The target is the mycofactocin biosynthesis chaperone MftB from Pedobacter, possibly a single domain of it.

Target sequence: MSLYPIAVVYEDVTYHFQVSEYPHYDELRCKFNVYYCGELVATFTPGKDHILHLCKKYGNVKDQLLDLVAEQIEKLYRYGFFLQ

Starting nanobody, numbered sequentially along the chain: EVQLVESGGGLVQPGGSLRLSCAASGVTSRSYVLGWFRQAPGKGREFVATHVRRFSSPRTNYADSVKGRFTISRDNAGNSVYLQMNSLRAEDTAVYYCLFRDLTRDIDDDGYDYWGQGTQVTVSS

Predicted complex (target, then binder):
């Protein structure tokens, strides 16, 4: 399982996240794990409209930061970066 | 509390056009999906088109079956979304449901999904 770095800018500060993908997605599992400073902070799964839905939030990371991370994952996913 | 008011359904001939409207009120989230799913008799609900508002930029998404024929747009002033349906076919016959989804809530949260009552679109000669 590879960790993919994602950086987002919010209020002129750059935040660094890492994202891992569960490669055999099904409706019982969340496809993306999001890490900040080595800790799991959120999980997301894509809907049929290709938009990530928040499965679970584990920390106090701002919703605005998680939204930016979700957007970056959606861009990468849209271009086939994560899945075969 | 989110409320959705749908309008614009009706009977139309093949090749015709319809414009659906959905007005969402009570939206407090800055990140959401607003759009349409449809359900033909005896089938499950099928994704049609969505407008996504995220913190940085909005996007639109379409089902492959409607690309090039349907266009989703939104009101600059509010949380209204429109579906322009052109070149309608018999297989587009369905109840069209407006969907609002709060992207800041967990998928199991009671405030995650809101659905409209649906508007009937019938494509028949």
């Amino acid at each position: 399982m590879s960790l993919y770095p994602i950086a987002v800018v919010y209020e002129d500060v750059t935040y660094h996240f890492q994202v891992s993908e569960y490669p055999h997605y099904d409706e019982l599992r969340c496809k993306f794990n999001v890490y900040y400073c080595g800790e799991l902070v959120a999980t997301f799964t894509p809907g049929k409209d290709h938009i990530l839905h928040l499965c679970k939030k584990y920390g106090n990371v701002k919703d605005q930061l998680l939204d930016l991370v979700a957007e970056q994952i959606e861009k990468l996913y849209r271009y086939g970066f994560f899945l075969q | 509390e989110v409320q959705l008011v749908e309008s614009g359904g009706g009977l139309v001939q093949p090749g015709g056009s319809l414009r659906l409207s959905c007005a969402a009120s009570g939206v407090t989230s800055r990140s959401y999906v607003l759009g349409w799913f449809r359900q033909a008799p005896g089938k499950g609900r099928e994704f049609v088109a969505t407008h996504v508002r995220r913190f940085s930029s909005p996007r639109t998404n379409y089902a492959d079956s409607v690309k090039g024929r349907f266009t989703i747009s939104r009101d600059n002033a509010g949380n209204s979304v429109y579906l322009q349906m052109n070149s309608l076919r018999a297989e587009d016959t369905a109840v069209y449901y407006c969907l609002f989804r709060d992207l800041t809530r967990d998928i199991d949260d009671d405030g995650y999904d809101y659905w409209g009552q649906g508007t009937q679109v019938t494509v028949s000669s």

All structures and binding effects here are computational predictions, with no experimental measurement behind them.

## Candidate 1: Ser57

The first mutation changes the binder's serine 57 to threonine, in CDR2, where the serine only grazes target Glu71. It is predicted to be neutral, so the starting design remains the parent sequence. Threonine stays just as peripheral, and its extra methyl group seems to find nothing to engage.

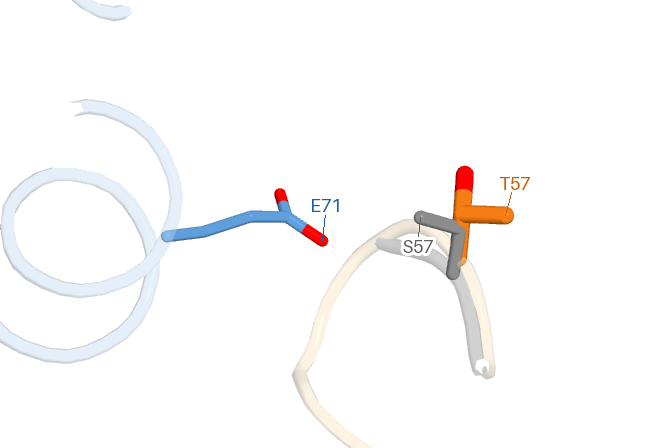
Serine 57 to threonine near target Glu71, with the old side chain in gray, the new one in orange and the target in blue. Each close-up shows one of several predicted models, with close polar atoms joined by dashes; the text counts only contacts that most of the models share.

## Candidate 2: Ile107

In CDR3, we change isoleucine 107 to valine. The isoleucine rests against target His53 and forms a main-chain hydrogen bond with target Leu54, on a strand. This is predicted to be neutral and is not kept. Valine preserves both interactions, which suggests that a slightly shorter β-branched side chain serves as well.

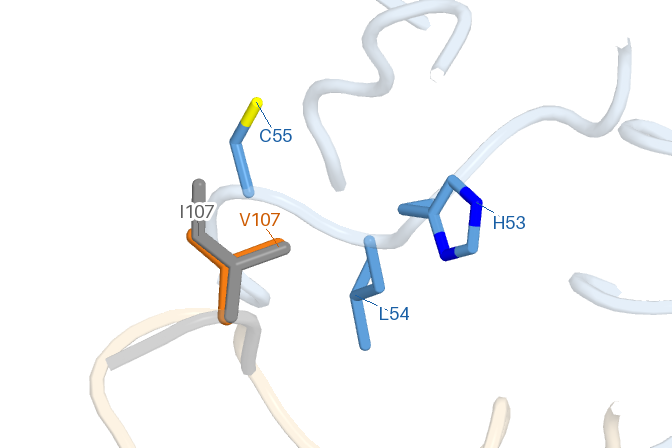
Isoleucine 107 to valine, with target His53, Leu54 and Cys55.

## Candidate 3: Phe55

Next comes phenylalanine 55 to tyrosine. This CDR2 ring lies against the target's Tyr10, Gln64, Asp67 and Leu68, with a backbone hydrogen bond to Asp67. The mutation is computed to be favorable, and Tyr55 enters the parent sequence. The contacts are unchanged and do not explain the gain, though a hydroxyl may suit this partly polar patch.

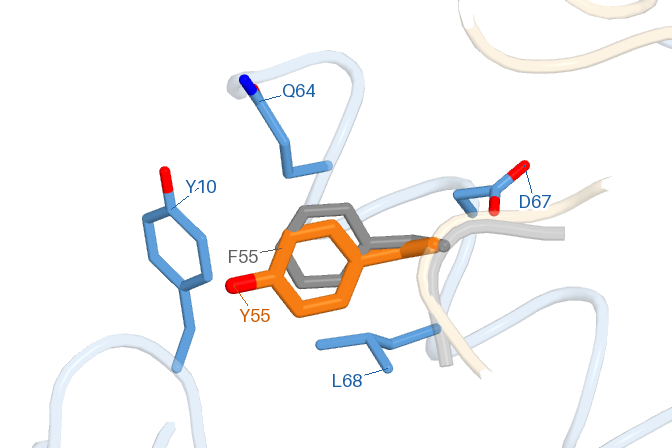
Phenylalanine 55 to tyrosine among target Tyr10, Gln64, Asp67 and Leu68.

## Candidate 4: Arg54

This candidate changes arginine 54 to leucine in CDR2. The arginine lies along the target's helical Asp67 and Glu71, forms salt bridges with Asp67 and Glu74, and hydrogen-bonds to the backbone of target Leu52. The mutation is predicted to be strongly deleterious and is dropped. No reliable binding mode emerges, probably because leucine brings neither charge nor a side-chain hydrogen-bond donor to this acidic site.

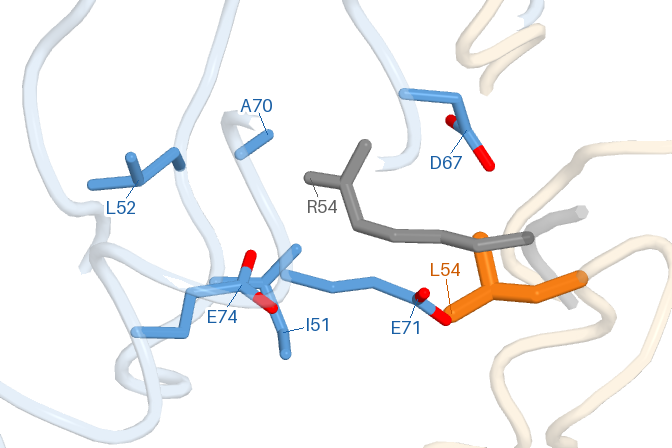
Arginine 54 to leucine, overlaid on the parent's pose, with target Leu52, Asp67, Glu71 and Glu74.

## Candidate 5: Arg54

Changing arginine 54 to tyrosine puts a ring and a hydroxyl where the guanidinium meets target Asp67, Glu74 and Leu52. The result is computed to be highly unfavorable, and the arginine stays. The complex cannot be modelled with confidence; a neutral hydroxyl is presumably a poor substitute for a cation among carboxylates.

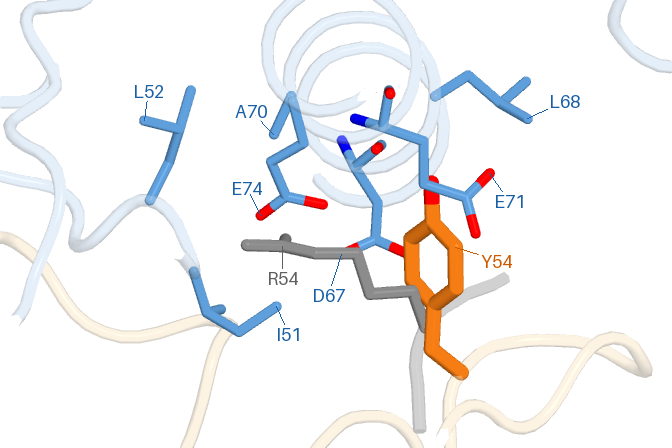
Arginine 54 to tyrosine, overlaid on the parent's pose, near target Leu52, Asp67, Glu71 and Glu74.

## Candidate 6: Arg54

With arginine 54 to phenylalanine, a plain aromatic ring replaces the side chain lying along target Asp67 and Glu71. This is predicted to be severely deleterious and is set aside. The binder's placement is uncertain, and it appears that bulk cannot replace the arginine's polar interactions.

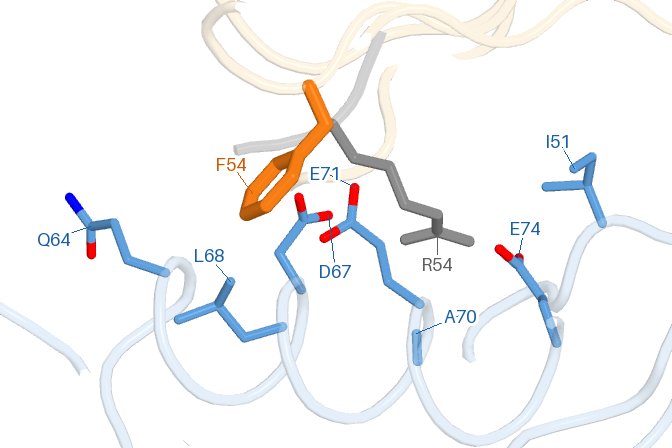
Arginine 54 to phenylalanine, overlaid on the parent's pose, beside target Asp67, Glu71 and Glu74.

## Candidate 7: Leu103

Back in CDR3, the mutation is leucine 103 to glutamate. The leucine makes a hydrophobic contact with Ile51 on the target strand. The change is computed to be strongly unfavorable and is rejected. With no dependable complex to inspect, the likely cause is the lost nonpolar packing, perhaps worsened by putting a charge against isoleucine.

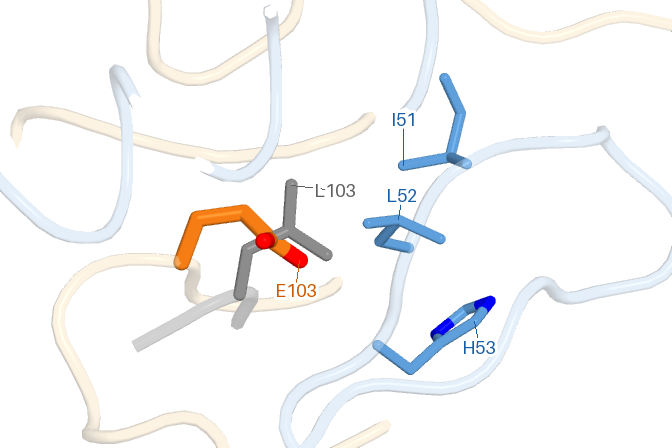
Leucine 103 to glutamate, overlaid on the parent's pose, with target Ile51, Leu52 and His53.

## Candidate 8: Thr50

Here we change threonine 50 to lysine, at a CDR2 position that only brushes Asp49 in a target loop. The mutation is predicted to be deleterious, so threonine is retained. Lysine does reach Asp49 and form a salt bridge. However, the binder's framework Phe47 loses that same aspartate, and its Arg54 no longer lies against target Asp67 and Glu71. Accommodating the long side chain seems to cost more than the ion pair returns.

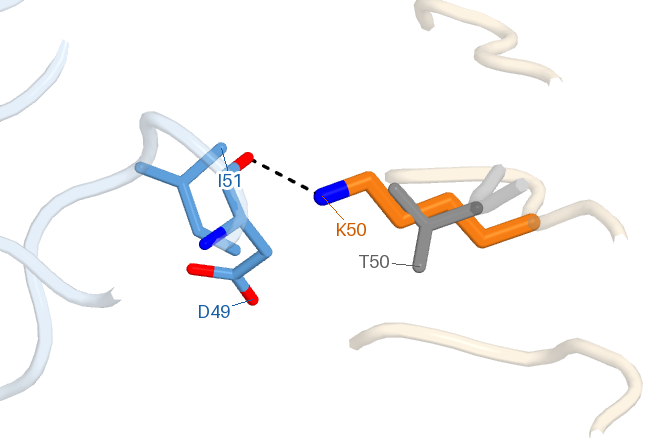
Threonine 50 to lysine, with target Asp49 and Ile51.

## Candidate 9: Val52

Mutating valine 52 to tyrosine enlarges a CDR2 residue that sits against target Ile51. This is computed to be unfavorable and is not carried forward.

The tyrosine keeps Ile51 and extends to hydrogen-bond with target Glu74. Elsewhere, binder Arg30, Val33 and Thr50 pick up contacts with target Asp67, Ile51 and Asp49, respectively. But Asp67 loses its salt bridge with binder Arg54 and its hydrogen bonds with binder Ser31 and Tyr55. The ring probably shifts the binder out of a better arrangement.

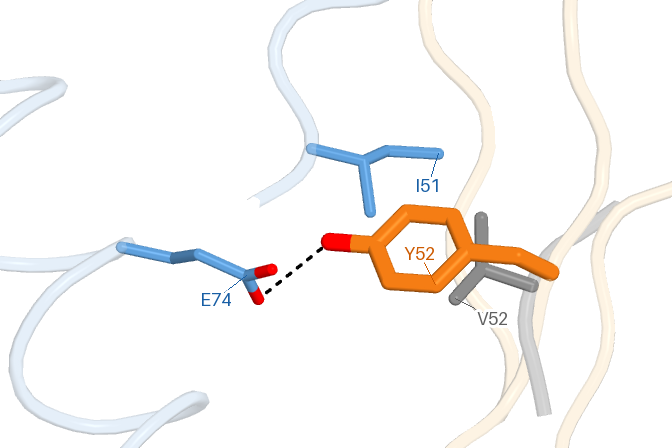
Valine 52 to tyrosine, with target Ile51 and Glu74.

## Candidate 10: Arg54

The mutation arginine 54 to proline places a small cyclic residue at the position linking target Leu52 to Asp67 and Glu74. It is predicted to be highly deleterious, and the parent sequence is unchanged. The model settles on no trustworthy orientation. Proline may strain CDR2, but losing the arginine's interactions could be explanation enough.

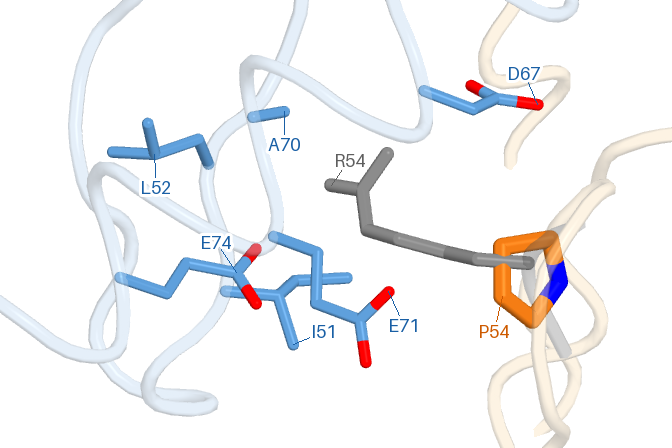
Arginine 54 to proline, with target Leu52, Asp67, Glu71 and Glu74.

## Candidate 11: Arg54

Changing arginine 54 to glutamine offers a flexible, polar side chain to the arginine's partners, target Leu52, Asp67 and Glu74. The outcome is computed to be strongly unfavorable, and glutamine is discarded. The docking is unreliable even with a hydrogen-bond donor available. Like the other replacements, glutamine is uncharged, which points to the arginine's positive charge, probably together with its reach.

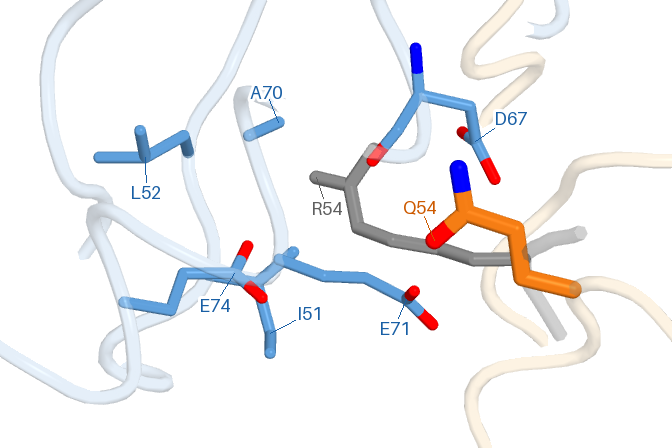
Arginine 54 to glutamine, overlaid on the parent's pose, near target Leu52, Asp67, Glu71 and Glu74.

## Candidate 12: Leu103

The mutation leucine 103 to glycine removes the side chain that covers target Ile51. It is predicted to be severely deleterious, so leucine stays. No well-defined complex is obtained. Since glycine adds no charge, the simplest reading of both mutations here is that the hydrophobic contact itself matters, although glycine may also loosen CDR3.

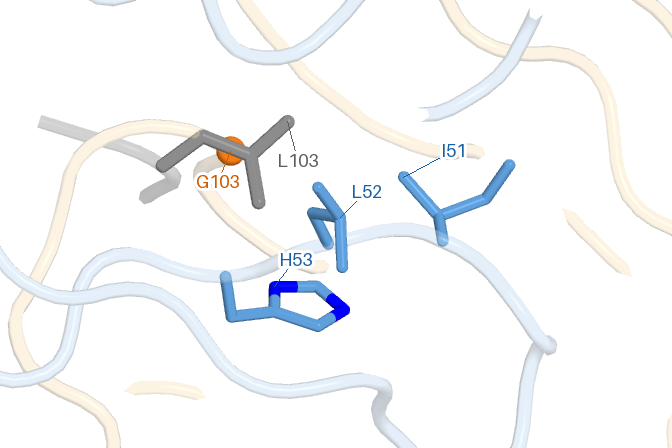
Leucine 103 to glycine, with target Ile51, Leu52 and His53.

## Candidate 13: Asp106

Further along CDR3, we change aspartate 106 to glutamate. The aspartate touches target Cys55. The mutation is predicted to be beneficial, and Glu106 joins Tyr55 in the parent sequence. Glutamate lies along the target's Leu54, Cys55 and Lys56, forms a salt bridge with Lys56 and hydrogen-bonds to the backbone of Lys57. The extra methylene apparently brings the same charge within reach of this basic stretch of strand.

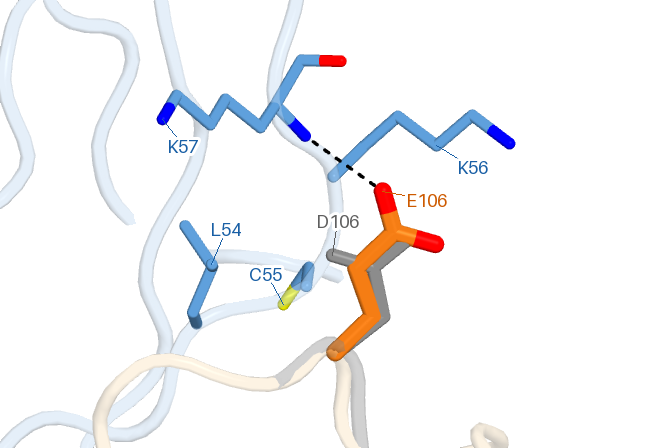
Aspartate 106 to glutamate along target Leu54, Cys55, Lys56 and Lys57.

## Candidate 14: Thr104

This candidate changes threonine 104 to serine, at a CDR3 position in marginal contact with target Leu54 and Asp63. The effect is predicted to be neutral, and the parent sequence stands. Serine is equally marginal, so the methyl group probably contributes little. Binder Tyr55 lets go of target Asp67, while it and Ser56 gain backbone hydrogen bonds to target Glu71, with no evident net effect.

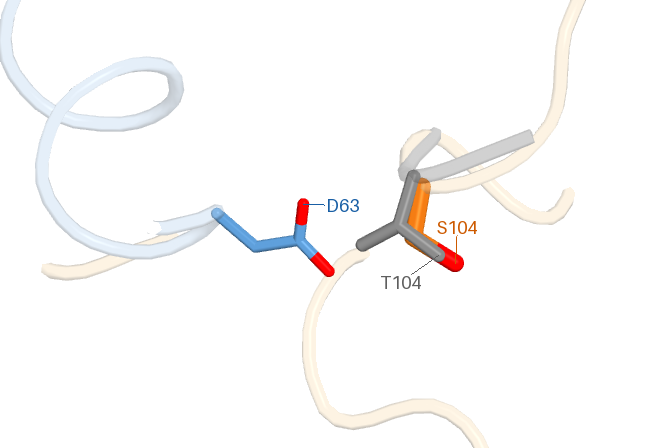
Threonine 104 to serine beside target Asp63.

## Candidate 15: Thr104

With threonine 104 to leucine, a larger, nonpolar side chain replaces the one skimming target Leu54 and Asp63. This is computed to be favorable, and Leu104 is adopted into the parent sequence. Leucine makes a real contact with Asp63 on the target helix. Although that partner is acidic, the likely benefit is filling space that threonine and serine leave open.

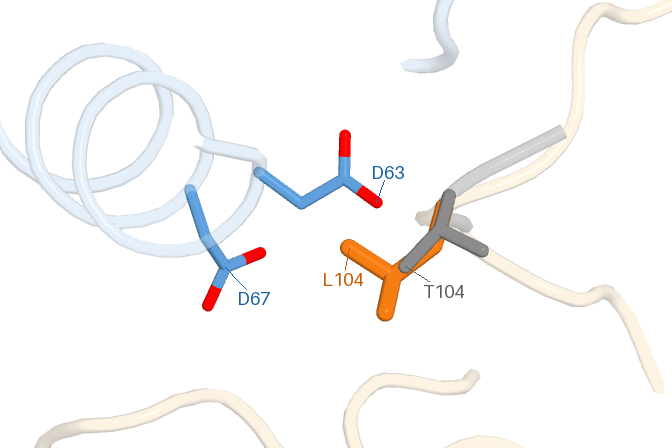
Threonine 104 to leucine, with target Asp63 and Asp67.

## Candidate 16: Tyr112

In CDR3, we change tyrosine 112 to leucine. The tyrosine both leans on target His53 and hydrogen-bonds to it. The mutation is predicted to be deleterious and is not retained.

Leucine finds no persistent partner on the target. Binder Leu103 also loses target His53, and binder Ile107 loses its packing against target Leu54. New contacts from binder Val33 to target Ile51, and from binder Arg101 to target Asp49, apparently do not compensate. The tyrosine may help seat CDR3 on the strand.

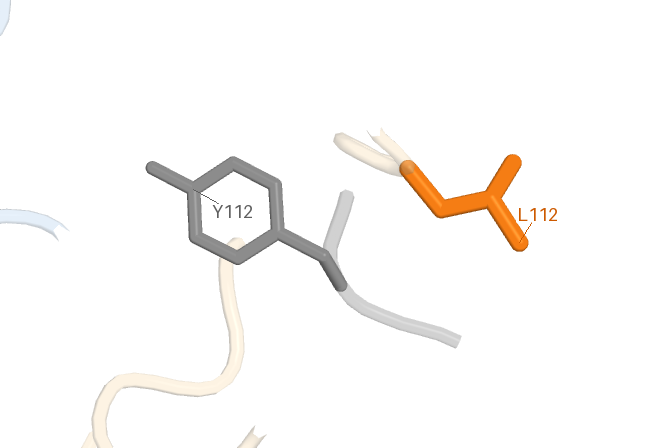
Tyrosine 112 to leucine, with the parent overlaid on the new pose and no target residue close enough to draw.

## The resulting design

The best design is candidate 15, which combines phenylalanine 55 to tyrosine, aspartate 106 to glutamate and threonine 104 to leucine. Together they are predicted to be strongly beneficial relative to the start, and the interface is modelled with confidence.

Final sequence: EVQLVESGGGLVQPGGSLRLSCAASGVTSRSYVLGWFRQAPGKGREFVATHVRRYSSPRTNYADSVKGRFTISRDNAGNSVYLQMNSLRAEDTAVYYCLFRDLLREIDDDGYDYWGQGTQVTVSS

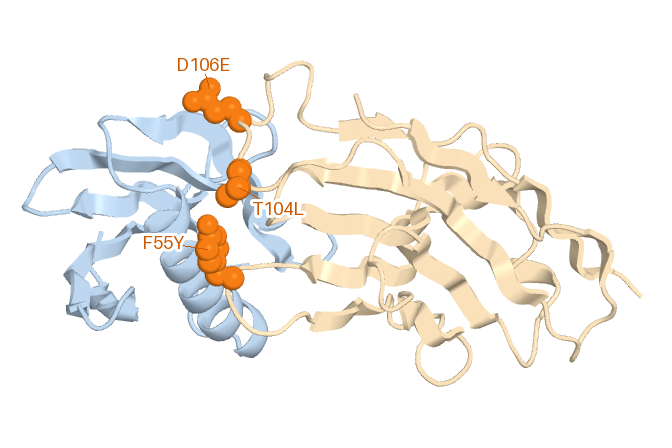
The whole final complex, with the target in pale blue, the binder in pale orange and the mutated side chains as orange spheres.

## What the predictions favor

On the target's acidic helical face, the predictions favor arginine at binder position 54, pairing with target Asp67 and Glu74 while reaching the backbone of Leu52. Beside it they prefer tyrosine to phenylalanine at 55, over target Gln64, Asp67 and Leu68, and leucine at 104, against target Asp63. Binder Ser31, Ser56 and Arg59 add polar contacts to this face, though they are untested.

Along the target strand, they favor compact Val52 and hydrophobic Leu103 from the binder against Ile51, and binder Tyr112 against His53. Either isoleucine or valine at 107 supports the main-chain bond to target Leu54, and glutamate at 106 has the length to reach target Lys56.

The changes to avoid are an uncharged residue at binder position 54, loss of the hydrophobic side chain at 103, and leucine in place of the ring and hydroxyl at 112. Larger side chains are computed to help at 104 and 106, but lysine at 50 and tyrosine at 52 are disfavored, probably because their new bonds come at the expense of the network around target Asp67.